Target, thiamine-binding protein domain-containing protein: MSVLLQMAMFPTDKSESKSKEVSEVIKIIKDSGMNYQLTSMATIIETSTMKEALALVEKCYLRLEELGCSRVYATLNFDIRIGHENRLKTKIESVEKHIGEVSK

Starting nanobody (VHH), numbered sequentially along the chain: QGQLVESGGGLVQPGGSLRLSCADAGSTSGIAGMGWYRQAPGKERELVARIWRVLGPYYADFVKGRFTISRDNAKSTLYLQMNSLKPEDTAMYYCAKRARVGRGRSEYYWGQGTRVTVSA

Structure prediction before any mutation:
Amino acid sequence: MSVLLQMAMFPTDKSESKSKEVSEVIKIIKDSGMNYQLTSMATIIETSTMKEALALVEKCYLRLEELGCSRVYATLNFDIRIGHENRLKTKIESVEKHIGEVSK
Amino acid sequence: QGQLVESGGGLVQPGGSLRLSCADAGSTSGIAGMGWYRQAPGKERELVARIWRVLGPYYADFVKGRFTISRDNAKSTLYLQMNSLKPEDTAMYYCAKRARVGRGRSEYYWGQGTRVTVSA
């Protein structure tokens, strides 16, 4: 099973830069051992189970709670396919087969 | 290096217990998780349990509380305590580790396996 998760998660209770808090979330994703790709608006993560994807989301939120964040905004978009793997790579490759190399 | 060596398999009666061990002679740096997979004759390899550094343990639904995964970091050894064994648990059991290889990517490294037979 391939679970693609597009996630943006950040605090909304702070008036200053959020880069420290966002960096802590990305660090958890980086250290998780899941394949991921950081983009300008969100992080794309691939897991092999929905349970592990949701556990990673909760871990990221709990880190923001530890940092003293009292309000958190998040978007979570899922694309789930049974019997597939490595779609983080293969979805981009499928587009490239039709139109050639794209910026990644 | 993928130098994983499994041990602790064998023949056991239904309802019995076994403890599988997986020694990792390689570096512990960059390892994000370790797990146990199994393959019965004529079937595909399936996840049994794995433990993530940042997420803790995950168990396949068929485990139903019978198995416990753990890791001894000092010994670089992964364990699977298997209780209440059933004939359907008969399989080759493989240890795997997942290590980061850079640029948002990680890869699996596999051991050679240890055989578990549960025979009435």

All structures and outcomes here were predicted rather than measured, and real binding may differ.

## Trial 1: Position 50

With p.Arg50Gly, the nanobody was likely a far poorer binder than the starting design, which remained the baseline. Arg50, in the binder's CDR2 loop, had formed a hydrogen bond to target Ser48 and a salt bridge with target Glu52. Glycine has no side chain to supply either, and the variant could not be placed reliably on the target.

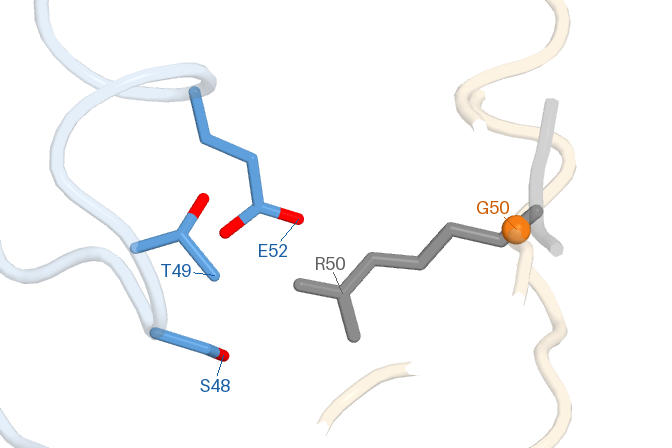
Binder p.Arg50Gly, with the old side chain in gray, the new residue in orange, and target Ser48, Thr49 and Glu52 in blue. These views use one predicted model apiece and draw its polar contacts as dashes; the description keeps to bonds found in a majority of the models.

## Trial 2: Positions 55 and 104

Following p.Leu55Trp + p.Gly104Tyr, predicted binding was greatly reduced. Binder Leu55 in CDR2 had rested against target Ala55 and Leu56, while Gly104 in CDR3 had shared a backbone-to-backbone hydrogen bond with target Tyr36. Both substitutions added bulky rings, and no dependable complex emerged. Crowding was a plausible cause, but this trial could not separate their effects.

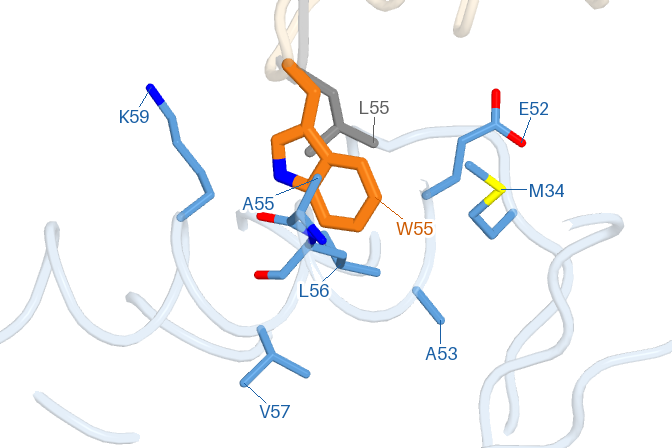
Binder p.Leu55Trp, overlaid on the earlier pose near target Ala55, Leu56 and Lys59.

## Trial 3: Positions 58 and 106

With p.Tyr58Asn + p.Ser106Ala built in, the nanobody was predicted to be a tighter partner. In CDR2, Tyr58 had lain against target Thr49, Lys51 and Glu52, whereas the smaller asparagine only grazed the latter two. In CDR3, Ala106 lost serine's hydrogen bond to the backbone of target Gly33, but still packed there and kept its backbone hydrogen bond to target Asn35. Binder Arg105 also gained packing against Asn35.

These contacts did not clearly explain the improvement, and neither substitution could be credited alone. Both entered the baseline.

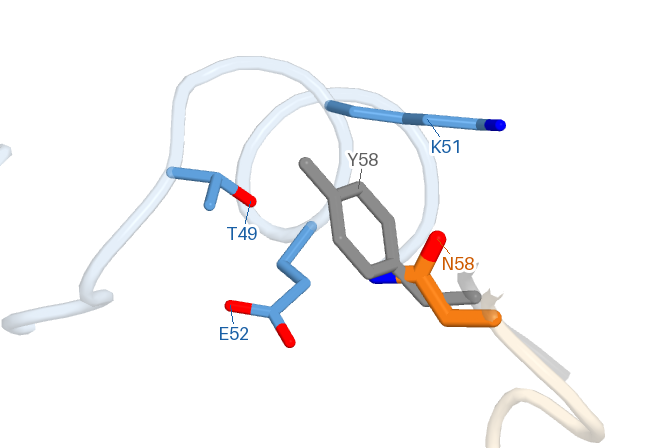
Binder p.Tyr58Asn beside target Thr49, Lys51 and Glu52.

## Trial 4: Position 105

Once p.Arg105Leu was made, binding was likely to be much poorer. This CDR3 arginine had touched target Asn35 and Leu88 and hydrogen-bonded to the backbone of target Tyr36. Leucine, whose side chain cannot donate a hydrogen bond, kept only the Asn35 contact. Binder Gly104 also lost its bond to Tyr36, and binder Arg100 its salt bridge with target Asp31, suggesting that Arg105 helped hold the loop in place.

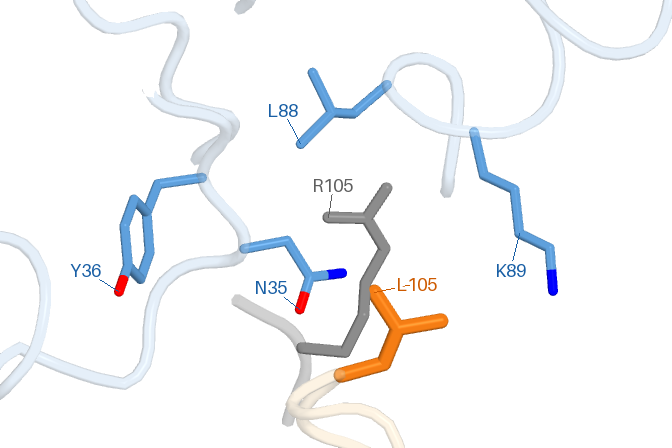
Binder p.Arg105Leu beside target Asn35, Tyr36 and Leu88.

## Trial 5: Position 104

The p.Gly104Asp variant was likely a far weaker binder than the baseline. Aspartate lost glycine's backbone bond to target Tyr36 and found no lasting contact of its own. Along CDR3, Arg100 lost its salt bridge with target Asp31, while Arg105 and Ala106 stopped packing against target Asn35 and Gly33, respectively. Glycine permits backbone shapes that other residues resist, and the loop may have needed one here.

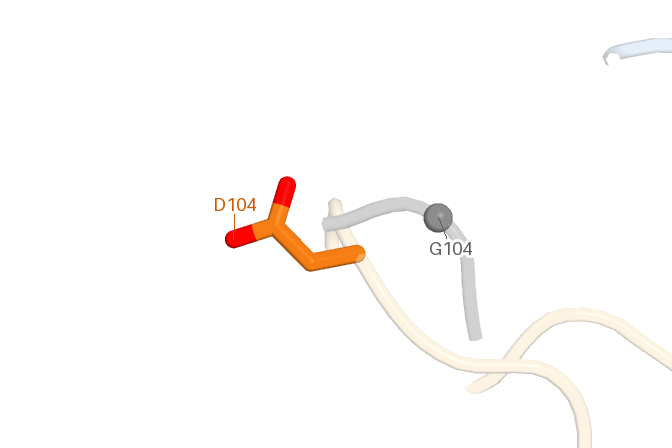
Binder p.Gly104Asp, with the old binder overlaid on the new pose and no target residue near enough to draw.

## Trial 6: Position 104

After p.Gly104Thr, modelled binding fell sharply. The bond to target Tyr36 vanished, along with the same neighbouring CDR3 contacts that aspartate had disrupted. A new hydrogen bond from binder Arg100 to the backbone of target Lys30 did not compensate. Since threonine is neutral, the shared problem was probably the loss of glycine's small size or flexibility rather than charge alone.

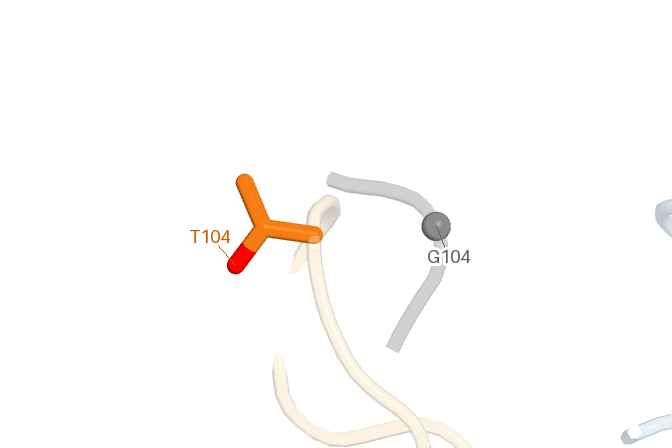
Binder p.Gly104Thr, with the old binder overlaid on the new pose and no target residue within drawing range.

## Trial 7: Positions 98 and 105

Carrying p.Arg98Pro + p.Arg105Asn, the nanobody was expected to be a much looser partner. Arg98 in CDR3 had hydrogen-bonded to target Asn35 and the backbone of target Gly33, while binder Arg105 had reached target Asn35, Tyr36 and Leu88. The variant had no convincing bound arrangement. Proline restricts the backbone and donates no hydrogen bonds, and asparagine lacks arginine's reach, so either could have contributed.

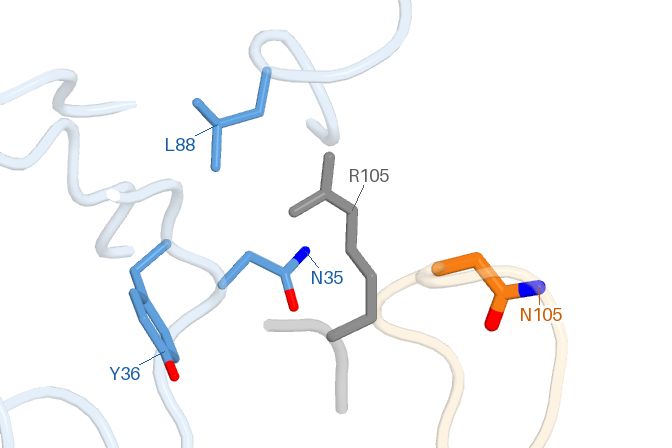
Binder p.Arg105Asn, overlaid on the earlier pose near target Asn35, Tyr36 and Leu88.

## Trial 8: Position 55

With p.Leu55Trp made alone, binding was likely to be far poorer. Leucine had fitted against Ala55 and Leu56 on a target helix, but with tryptophan the binder's placement became uncertain. Both side chains are hydrophobic, which pointed to size or shape as the difficulty. This substitution might therefore have been enough to cause the loss in trial 2, although the baseline differed.

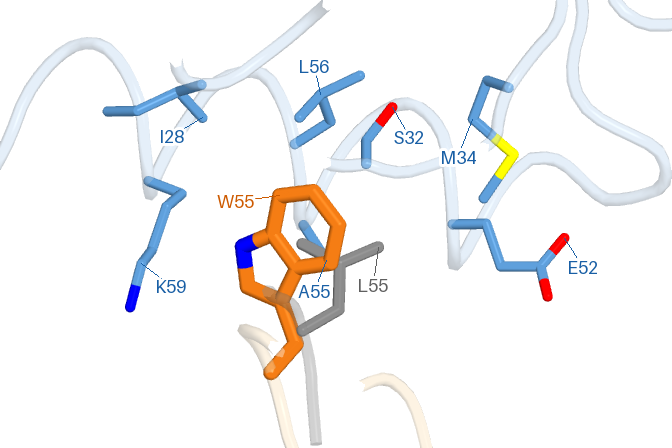
Binder p.Leu55Trp, overlaid on the earlier pose near target Met34, Ala55 and Leu56.

## Trial 9: Position 100

With p.Arg100Ile, the nanobody was likely a better binder than the baseline. This CDR3 position exchanged its salt bridge with target Asp31 for packing against the same residue, and binder Arg98 gained packing against target Gly33. Exposed salt bridges often contribute little because water competes for both charges, so a compact, less flexible side chain may have served better. The substitution was carried forward.

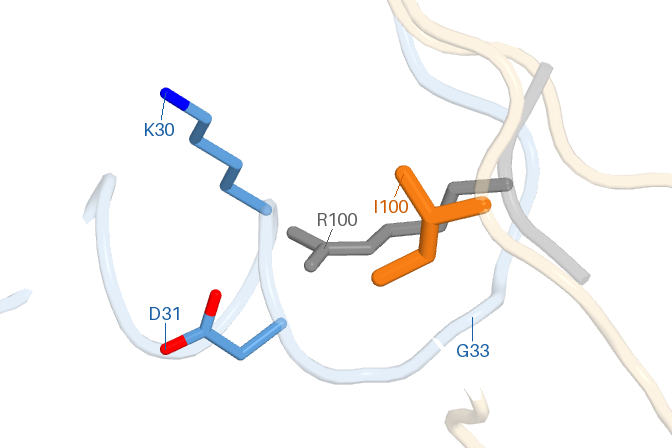
Binder p.Arg100Ile beside target Lys30, Asp31 and Gly33.

## Trial 10: Position 54

Following p.Val54Ile, predicted binding was essentially unaltered. Valine in CDR2 had contacted target Asp31, Ser32 and Lys59, whereas the slightly larger isoleucine contacted target Ile28 and Ser32. One patch of packing seemed to have been traded for another of similar worth, and the baseline kept valine.

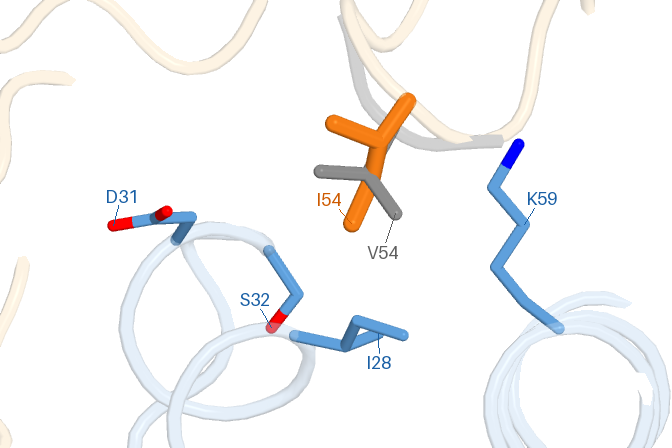
Binder p.Val54Ile beside target Ile28, Asp31, Ser32 and Lys59.

## Trial 11: Position 31

With p.Ile31Val introduced, the nanobody was predicted to be about as tight a partner as before. Neither residue at this CDR1 position made a persistent contact with the target, which probably explained why trimming the side chain mattered so little. Isoleucine stayed.

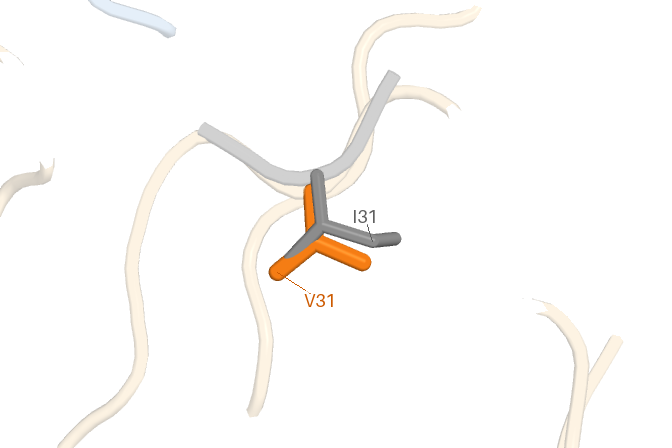
Binder p.Ile31Val, with no target residue close enough to show.

## Trial 12: Position 55

When p.Leu55Val was made, binding was expected to be much poorer. The shorter side chain touched target Glu52 and Ala55 but no longer reached Leu56. Binder Arg53 gained a hydrogen bond to the backbone of target Asp31, and the backbone of binder Pro57 gained one to target Lys51. However, binder Val54 lost its packing against Asp31, Gly104 its bond to target Tyr36, and Arg105 its packing against target Asn35. Shortening this residue appeared to shift how both loops sat.

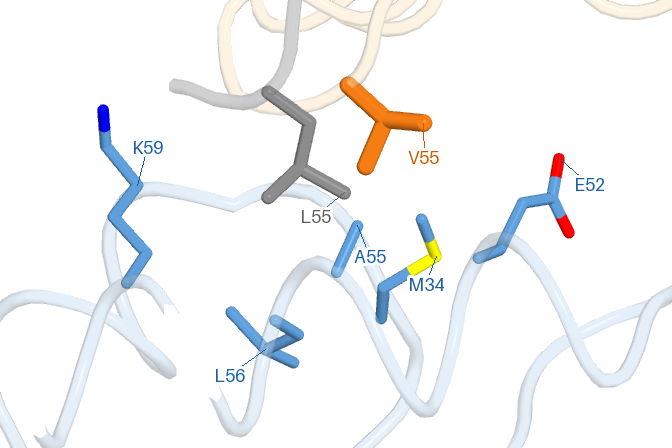
Binder p.Leu55Val beside target Glu52, Ala55 and Leu56.

## Trial 13: Position 55

Tried on the baseline that now included Ile100, p.Leu55Trp likely gave a far poorer binder. Tryptophan lay against target Met34 and Leu56 instead of Ala55 and Leu56. Binder Arg50 lost its hydrogen bond to target Ser48, and binder Trp52 lost both its packing and its hydrogen bond with target Glu52. The large ring apparently found room only at its CDR2 neighbours' expense.

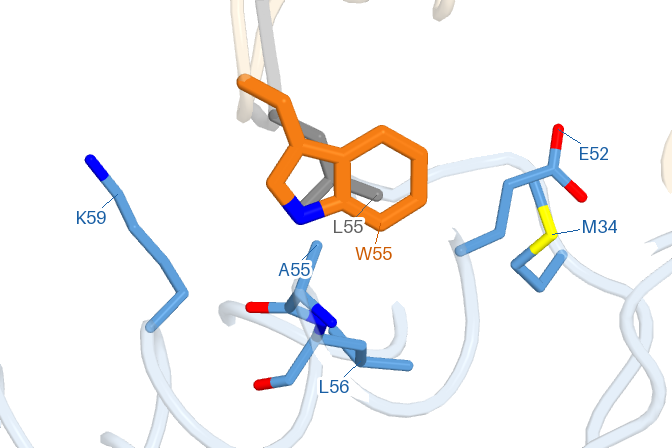
Binder p.Leu55Trp beside target Met34, Glu52, Ala55 and Leu56.

## Trial 14: Position 50

After p.Arg50Tyr, computed binding was severely reduced. Arginine had engaged target Ser48 and Glu52, and with tyrosine no well-defined complex was found. Tyrosine offers bulk and a hydroxyl group but cannot form a salt bridge. Together with the glycine result, this suggested that the position needed a positive charge within reach of Glu52.

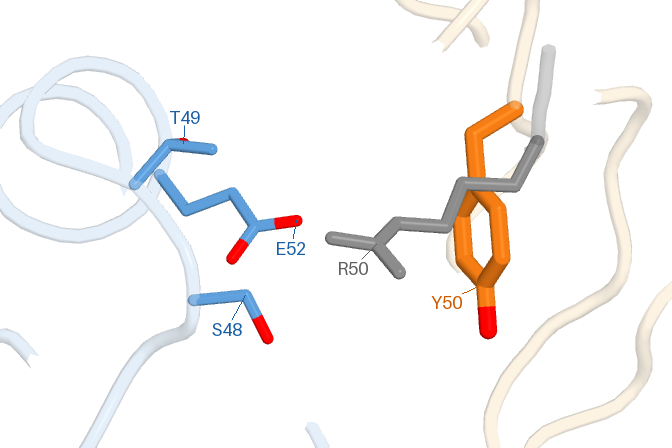
Binder p.Arg50Tyr beside target Ser48, Thr49 and Glu52.

## Trial 15: Position 58

With p.Asn58Phe built in, the nanobody was expected to be a tighter partner. Asparagine had been hydrogen-bonding to target Glu52 in this baseline, whereas phenylalanine packed across target Lys51, Glu52 and Ala55. Binder Leu55 gained contact with target Lys59, and Asp61 in the binder's framework formed a salt bridge with Lys51. Even charged side chains have nonpolar stems, and these probably gave the ring a surface to cover. Phe58 joined the baseline.

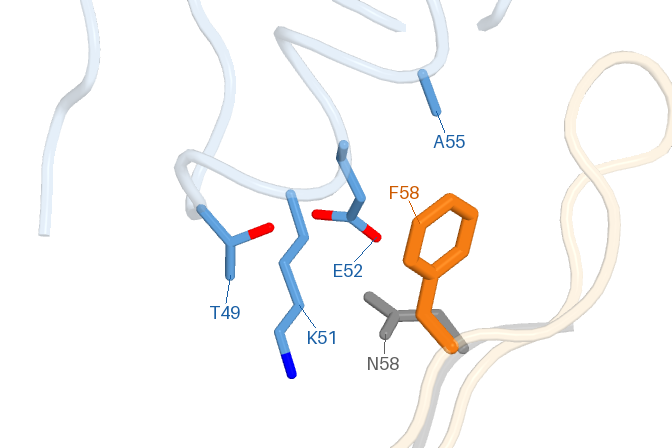
Binder p.Asn58Phe beside target Lys51, Glu52 and Ala55.

## Trial 16: Positions 50 and 98

Once p.Arg50Ser + p.Arg98Ser were made, binding was likely to be far weaker. Binder Arg50 had paired with target Glu52, and Arg98 had packed against target Gly33 and hydrogen-bonded to its backbone and to target Asn35. The variant could not be positioned with any certainty. Short, uncharged serines presumably could not replace those interactions, though each substitution's share was unresolved.

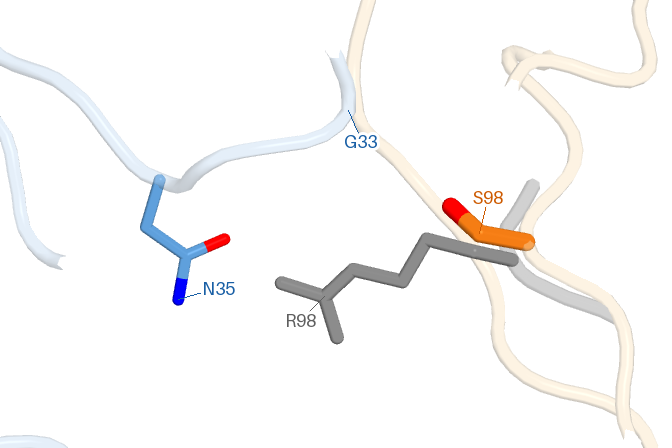
Binder p.Arg98Ser, overlaid on the earlier pose near target Gly33 and Asn35.

## Trial 17: Position 100

The p.Ile100Asp variant was likely a much poorer binder than the baseline. Isoleucine's packing against target Asp31 gave way to no stable contact, and binder Arg98 lost its packing against target Gly33. Repulsion between the two aspartates was a reasonable explanation, since this position had accommodated both positive arginine and neutral isoleucine.

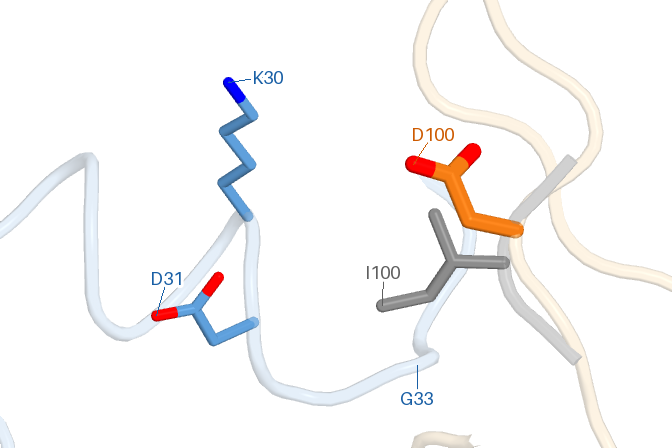
Binder p.Ile100Asp beside target Lys30, Asp31 and Gly33.

## Trial 18: Positions 55 and 98

Following p.Leu55Arg + p.Arg98Glu, predicted binding dropped steeply. Binder Leu55 had nestled against target Ala55, Leu56 and Lys59, and Arg98 had held target Gly33 and Asn35. No credible binding geometry remained. Arginine would bring positive charge to a largely nonpolar patch beside a lysine, while glutamate could not donate a hydrogen bond to the Gly33 backbone. Either or both may have been responsible.

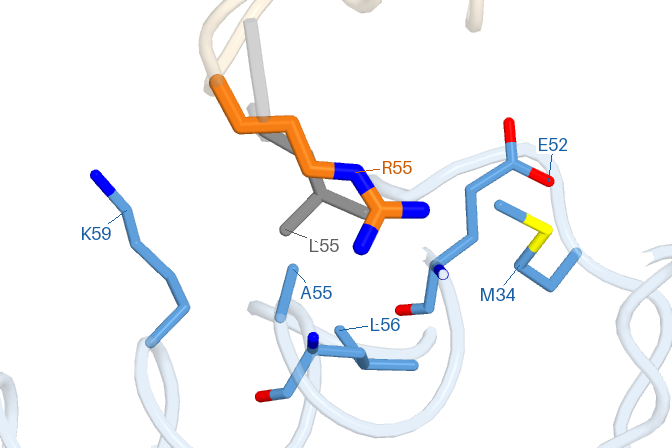
Binder p.Leu55Arg, overlaid on the earlier pose near target Ala55, Leu56 and Lys59.

## The final design

The best design was the baseline from trial 15, predicted to bind far better than the starting nanobody. It differed from the start by p.Tyr58Phe + p.Arg100Ile + p.Ser106Ala.

Final sequence: QGQLVESGGGLVQPGGSLRLSCADAGSTSGIAGMGWYRQAPGKERELVARIWRVLGPFYADFVKGRFTISRDNAKSTLYLQMNSLKPEDTAMYYCAKRAIVGRGRAEYYWGQGTRVTVSA

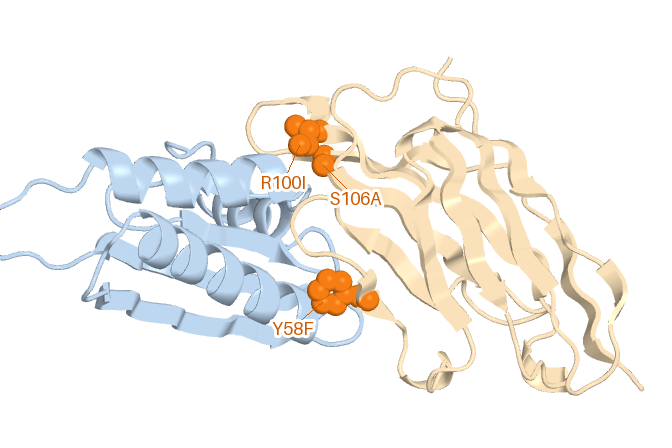
The final complex, with the target in pale blue, the binder in pale orange and the side chains that differ from the start as orange spheres.

## What this target wants from a binder

Along the target helix bearing Lys51 to Lys59, the predictions favored a CDR2 that combined charge pairing with nonpolar packing. Binder Arg50 supplied a positive charge for target Glu52, and Leu55 fitted where valine seemed too short and tryptophan too large. Position 54 accepted valine or isoleucine. Phenylalanine was preferred to asparagine at position 58, though it was never compared directly with tyrosine. Binder Trp52 contacted target Gly33, Met34 and Glu52, and framework Asp61 paired with target Lys51, but neither was varied.

Along target Asp31 to Tyr36, the predictions favored a CDR3 able to hydrogen-bond to the target's backbone, with glycine at position 104 and arginine at 105. Nonpolar isoleucine was the best residue tried at position 100. Binder Arg98 and the small Ala106 also belonged to this interface, although neither position was tested alone.

The changes to avoid, according to the predictions, were removing binder Arg50 or Arg105, resizing Leu55, giving Gly104 a side chain, and placing a negative charge at position 100, opposite target Asp31.